The target, a DUF5071 domain-containing protein from Paenibacillaceae: MRDLIPKDKHDLDSIWRLQQHSAEEISEILPELFEWLQDINWPVANELTKVLPKYGDILIPHIEKALRSGDPQWQFSLLQYLIRELSKESSLLVRDTIQQIADNPTPSEILEEIHLLARETLQIIGKK

The starting design, a 76-residue minibinder: RSHLRLMRKFIDLQDAVFDEATEKYNLTKEQKVYFKSRFSDKVDEYMELYKEGKATDEELVKKMEEFLKGVVKEIQ

Two binder helices cover the site. Helix 1 lies across target I40, F76 and Y81, with its beginning near target E112 and E113. Helix 2 runs from target W16 and L12 past H10 to N41 and P43. Nothing here is measured: every structure and outcome is computed. Each mutant is made from, and compared with, the running best, initially the starting design. Residues are the binder's unless marked as the target's.

## K29H/V33A

True or false: K29H/V33A favors binding to the target?

Prediction: False; it disfavors binding. H29 still rests against target W16 but lacks the lysine's salt bridge to target D13. V33 packs against target L12 and W16, whereas alanine only grazes the leucine. Lost charge pairing and thinner hydrophobic cover may both contribute.

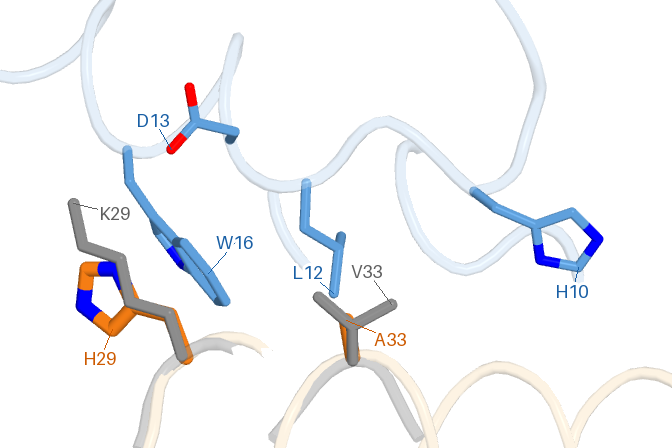
K29H/V33A beside target L12, D13 and W16, with old side chains gray, new ones orange and target residues blue. Dashes in these pictures mark polar contacts in a single prediction; the text goes by what most predictions agree on, which may be fewer bonds.

## D15Y/K32R

If D15Y/K32R is introduced, does binding go down?

Prediction: Yes, it drops sharply. D15 forms a salt bridge with target K50, while the neutral tyrosine merely brushes target Y81. R32 gives up the lysine's packing against target W16. Either loss could matter, and a new salt bridge between D41 and target K9 evidently does not compensate.

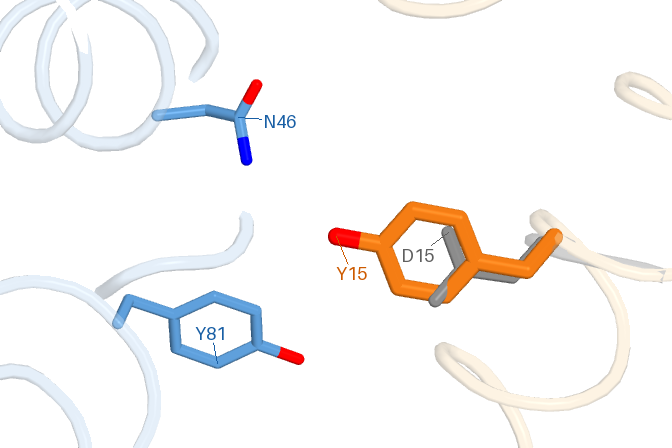
D15Y near target N46 and Y81, with the old binder laid onto the new pose.

## D12W/S37T

With D12W/S37T, does the binder hold the target more firmly?

Prediction: No, far less firmly. Tryptophan removes the hydrogen bond from D12 to target Y81 and finds no lasting contact for its large ring. T37 leans on target H10 without serine's hydrogen bond to it. Both positions lose a polar link, so this mutant cannot separate their effects.

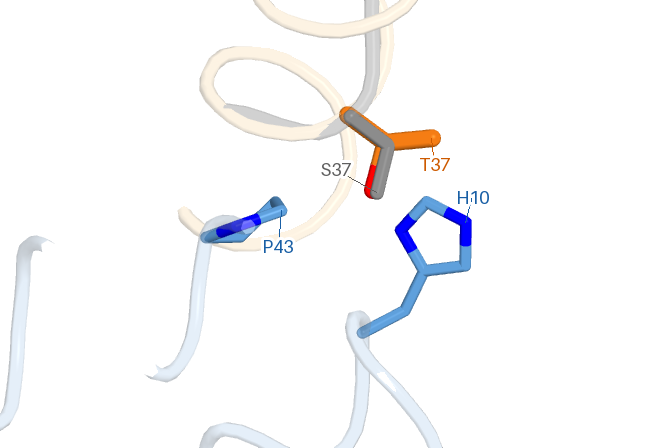
S37T beside target H10 and P43.

## S40H

Is complex formation favored or disfavored by S40H?

Prediction: Disfavored. Histidine keeps serine's hydrogen bonds to target N41 and its contact with target P43, and adds packing against the asparagine. Farther away, S2 and L4 lose target E112, and R8 loses target F76. Accommodating the ring may disturb how helix 1 sits.

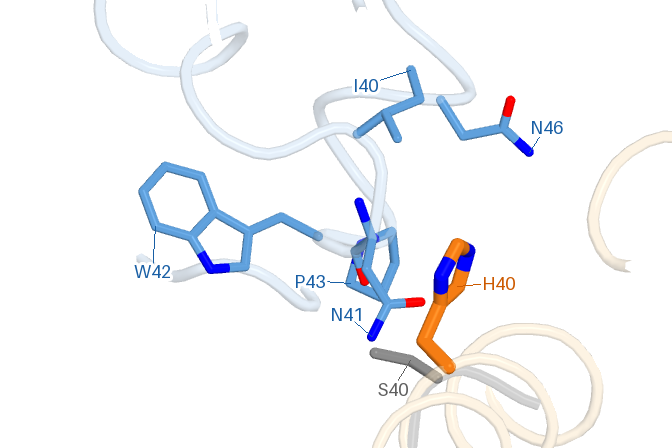
S40H among target N41, W42 and P43.

## F39R

True or false: relative to the running best, F39R favors binding?

Prediction: True. Phenylalanine hardly reaches target N41, but arginine hydrogen-bonds to both its backbone and its side chain. A long hydrogen-bond donor seems to suit this polar loop, even though S40 gives up a bond to the same asparagine. F39R is carried forward in the running best.

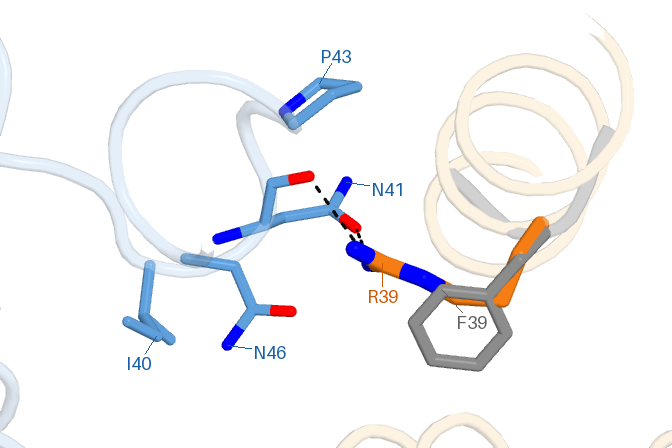
F39R beside target I40, N41 and N46.

## H3Q

Does binding fall when H3Q is introduced?

Prediction: Yes, steeply. Histidine and glutamine both only skim target E112, so the local contacts do not explain the result. The binder shifts, however, with M7 leaving target I40 and F76, and R8 no longer packing against target Q80.

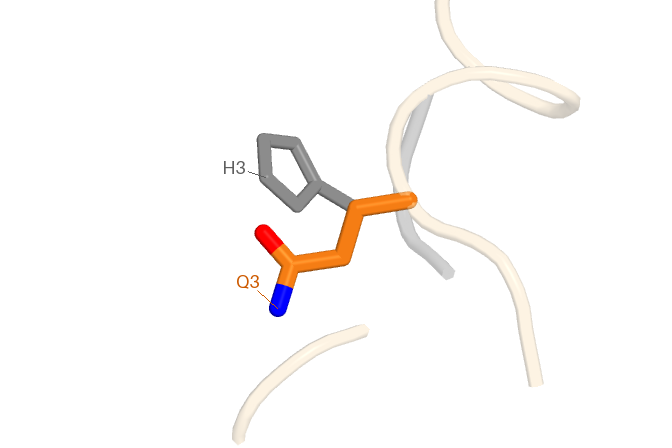
H3Q, with the old binder laid onto the new pose and no target residue close enough to draw.

## S40L

Does S40L give the binder a firmer hold?

Prediction: No, a much weaker one. Leucine packs against target K9, N41 and P43, but the hydrogen bonds from position 40 to target N41 disappear, as does the one from D44. A bulky nonpolar group probably crowds a loop that serine can approach closely.

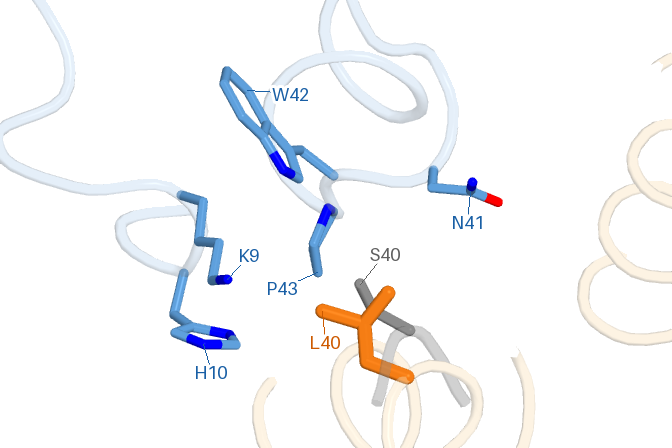
S40L among target K9, N41 and P43.

## H3S

Does H3S favor or disfavor complex formation?

Prediction: It strongly disfavors it. Serine, like histidine, makes only glancing contact with target E112. Yet M7 loses target F76, I11 loses target I40, and D12 loses its bond to target Y81. Together with H3Q, this suggests an indirect role for H3 that its contacts do not reveal.

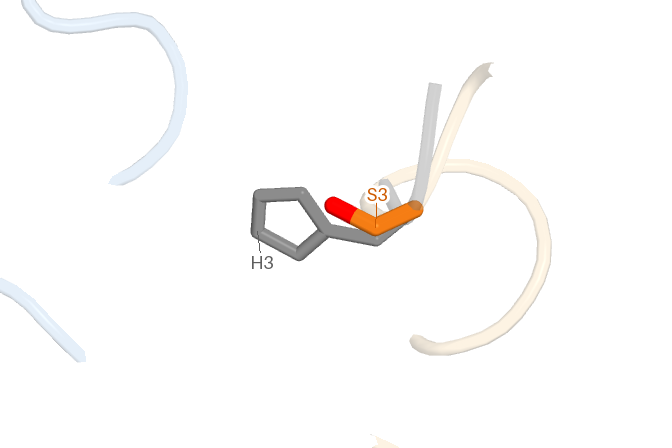
H3S, with the old binder superposed on the new pose and no target residue within drawing range.

## S40K

True or false: S40K improves binding over the running best?

Prediction: False; it greatly weakens binding. Serine sits against target N41 and P43, but the lysine mutant cannot be placed reliably, so its contacts are unknown. Histidine, leucine and lysine all fare worse despite their different chemistry, which points to limited room here.

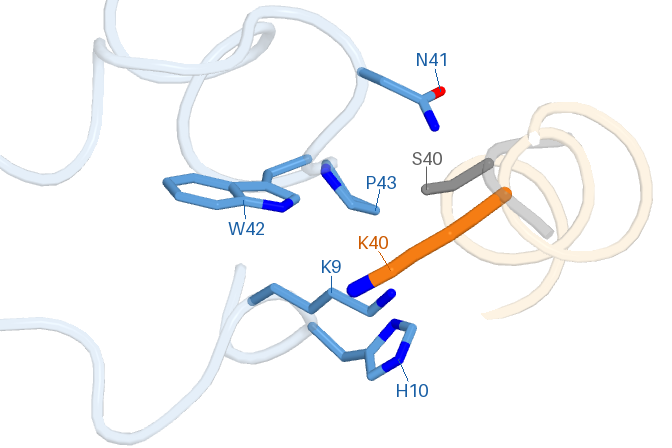
S40K laid onto the earlier design's pose, near target K9, N41 and P43.

## D12S

If D12 becomes serine, does binding go down?

Prediction: Yes, D12S lowers it greatly. The hydrogen bond to target Y81 goes, with no stable contact in its place. The binder also shifts, taking M7 off target I40 and F76. Since neither serine nor tryptophan keeps that bond, aspartate's reach and accepting oxygens probably help position helix 1.

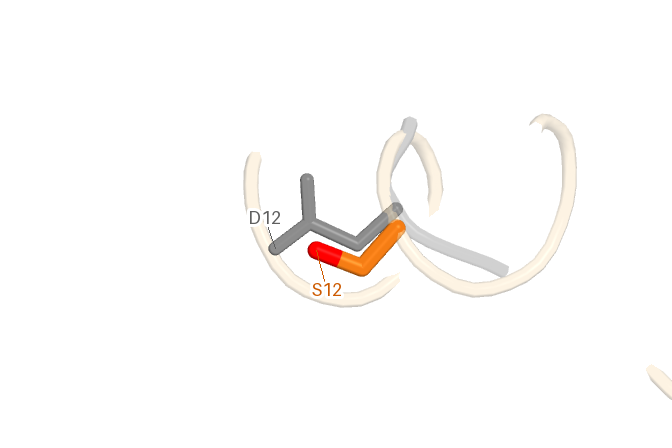
D12S, with the old binder laid onto the new pose and no target residue near enough to show.

## D44Q

Is the target held more firmly with D44Q?

Prediction: No, about as firmly as before. Aspartate's hydrogen bond to target N41 gives way to faint contact with target K9 and N41. That bond appears dispensable, perhaps because R39 and S40 also engage the asparagine. The running best keeps D44.

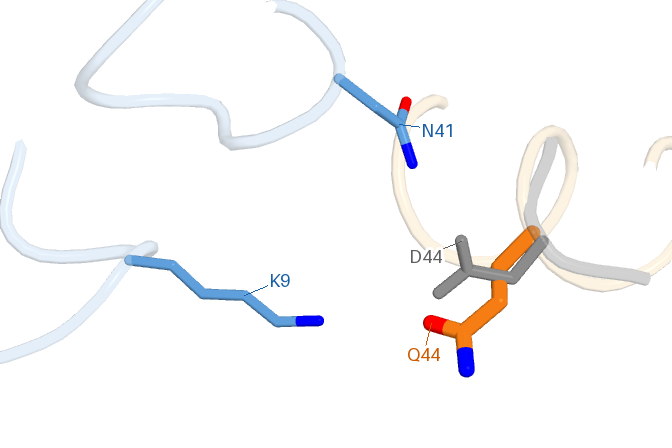
D44Q beside target K9 and N41.

## I11P

Is the complex favored or disfavored by I11P?

Prediction: Heavily disfavored. Proline touches target I40 and Y81 as isoleucine does, but M7 loses target I40 and F76, and S40 loses a backbone hydrogen bond to target N41. Proline lacks the amide hydrogen that a helix uses, so distortion of helix 1 is a likely cause.

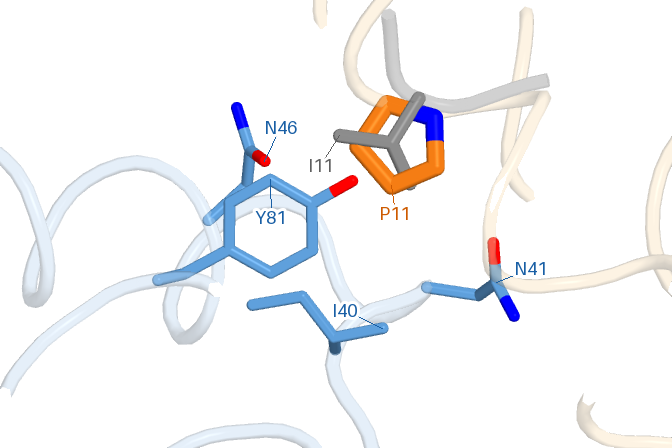
I11P beside target I40 and Y81.

## Q14N/S37H

True or false: Q14N/S37H favors binding?

Prediction: True. H37 keeps a hydrogen bond to target H10 and adds packing against it, while N14 drops glutamine's marginal contact with target N46. Both K36 and R39 now hydrogen-bond to target N46, and K36 gains target P43 while losing its salt bridge to target E47. The added packing and rearranged bonds plausibly help, though neither substitution is tested alone. Both join F39R in the running best.

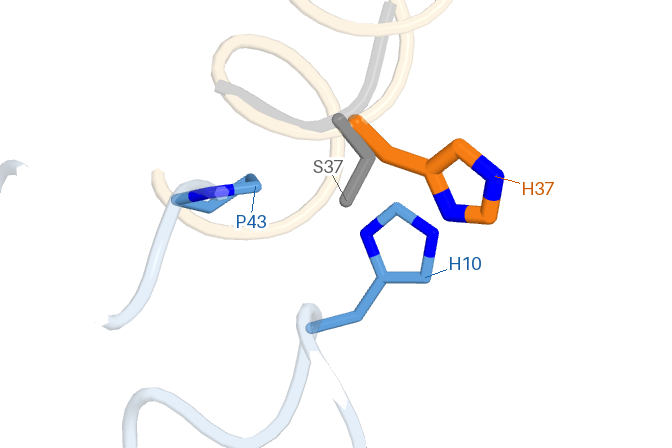
S37H beside target H10 and P43.

## M7K/K29R

Does introducing M7K/K29R reduce binding?

Prediction: Yes, by a wide margin. M7 packs against target I40, N41 and F76, whereas lysine forms a salt bridge with target D39 and a hydrogen bond with target Q73. R29 preserves the contact with target W16. Lost hydrophobic packing at position 7 is the likelier cause, but it is not isolated.

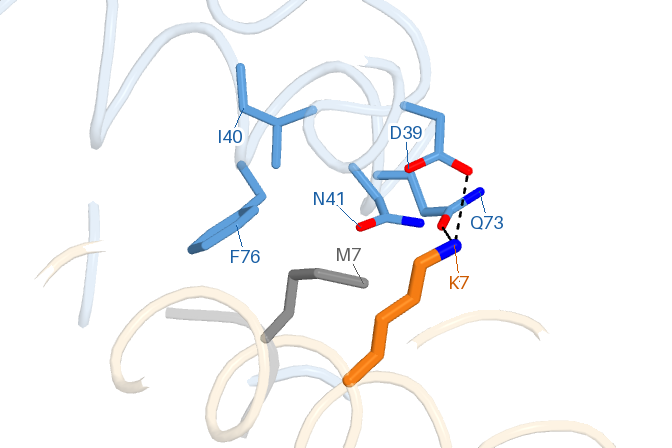
M7K among target D39, I40, Q73 and F76.

## L4V

With L4V, does the binder grip more tightly?

Prediction: No, much less tightly. Valine retains leucine's partners, target P72, F76 and E112, and adds target Q73 and a backbone hydrogen bond to the glutamate. However, the binder moves and M7 comes off target I40 and F76. The shorter, beta-branched side chain may seat the helix less well.

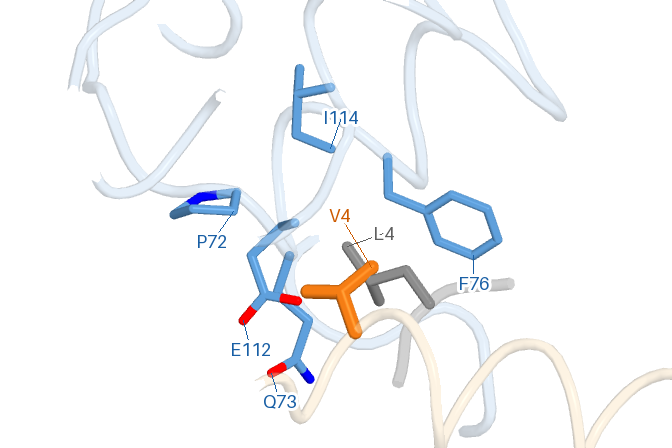
L4V among target P72, Q73, F76 and E112.

## L4Q/R5K

Does L4Q/R5K help or hinder complex formation?

Prediction: It hinders it severely. Glutamine loses leucine's packing against target P72, F76 and E112. Lysine, though still positive, loses arginine's salt bridge to target E113. The binder shifts and neither new residue finds a steady partner, suggesting that one or both originals anchor this end.

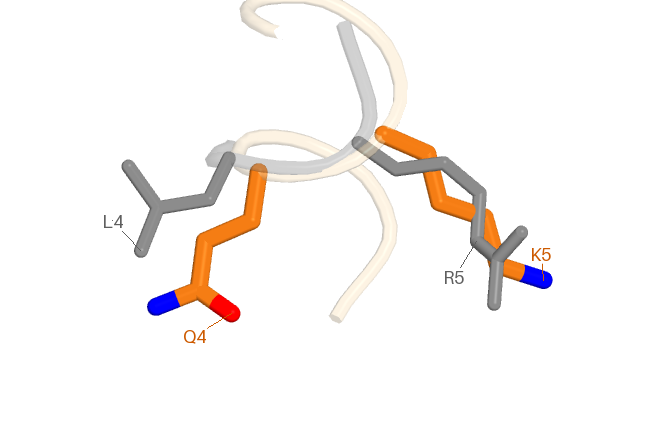
L4Q/R5K, with the old binder laid onto the new pose and no target residue close enough to draw.

## R8E

True or false: R8E strengthens binding?

Prediction: False; binding is far weaker. R8 lies against target F76 and Q80, hydrogen-bonds to the latter and forms a salt bridge with target E120, despite sitting near the positive target R84. Glutamate keeps none of these contacts, and the binder adopts a different pose. Shorter reach and repulsion from target E120 may both contribute.

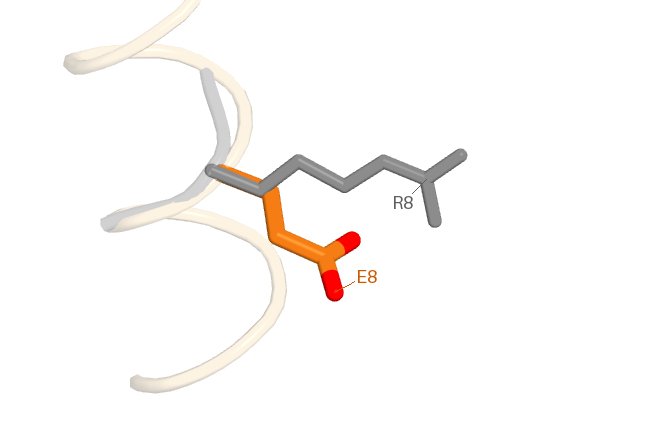
R8E, with the old binder superposed on the new pose and no target residue near enough to show.

## R8W/D19Q

If R8W/D19Q is introduced, does binding go down?

Prediction: Yes, it drops. Tryptophan covers target F76, Q80 and L117 but lacks arginine's hydrogen bond and salt bridge. Q19 loses only a faint contact with target K50. Retained packing may explain why the setback is smaller than with R8E, although the share due to D19Q is unknown.

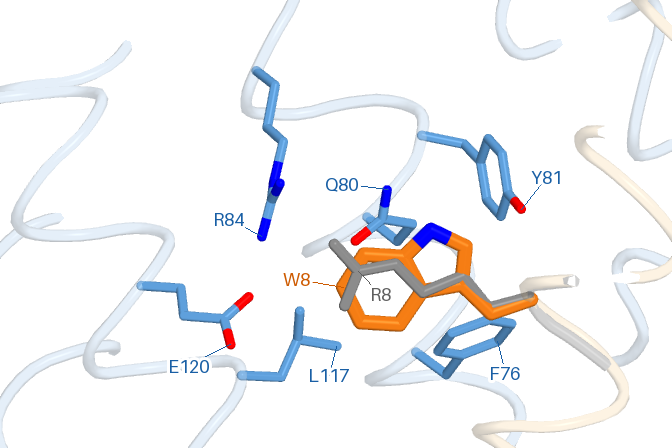
R8W among target F76, Q80, L117 and E120.

## S2M

Does the binder hold on more firmly with S2M?

Prediction: No, far less firmly. Serine, in the loop before helix 1, rests against target E113, while methionine reaches target L111 instead. The binder shifts, M7 loses target I40 and F76, and R8 loses its hydrogen bond to target Q80. The larger side chain may pull helix 1 out of place.

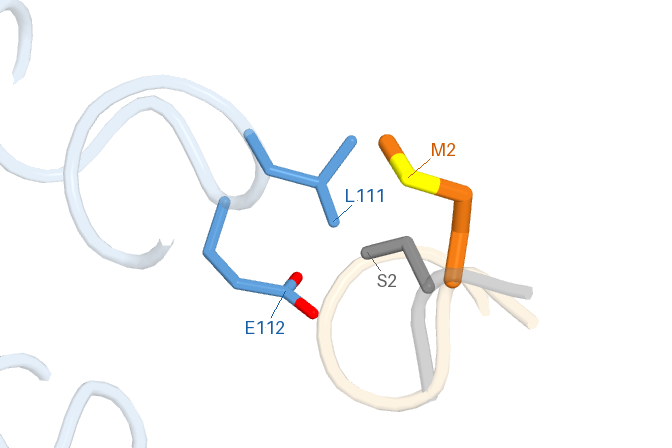
S2M near target L111 and E112, with the old binder laid onto the new pose.

## What does this target want from a binder?

The best design carries Q14N/S37H/F39R and is predicted to bind far better than the start, with a confidently modelled interface: RSHLRLMRKFIDLNDAVFDEATEKYNLTKEQKVYFKHRRSDKVDEYMELYKEGKATDEELVKKMEEFLKGVVKEIQ

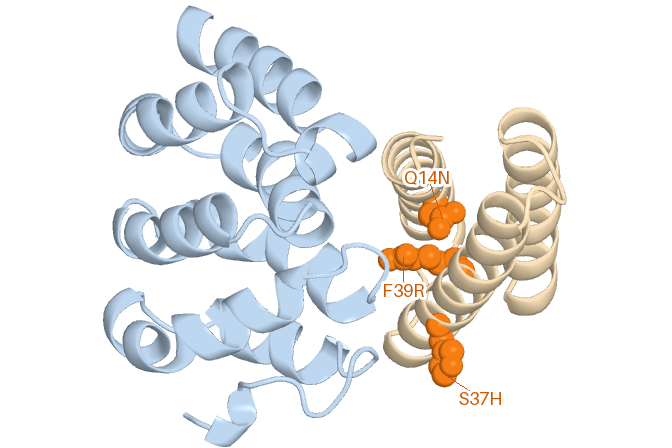
The final complex, with the target pale blue, the binder pale orange and side chains that differ from the start as orange spheres.

On helix 1, the predictions favor hydrophobic L4, M7 and I11 over the patch formed by target I40, F76 and Y81. Polar partners surround it: R5 for target E113, R8 for target Q80 and E120, D12 for target Y81, and D15 for target K50, though R5 and D15 are changed only in paired substitutions. Many of the largest predicted losses pull M7 off this patch, even when the substitution lies elsewhere.

On helix 2, they favor arginine at 39 to hydrogen-bond with target N41, beside a small serine at 40. Histidine at 37, tested together with N14, suits target H10, and K29, K32 and V33 cover the surface around target W16. Position 44 tolerates glutamine.

The predictions argue against bulk at 2 or 40, proline at 11, charge reversal at 8, and replacing H3, L4 or D12. They favor new contacts that leave both helices seated over contacts gained by shifting the binder.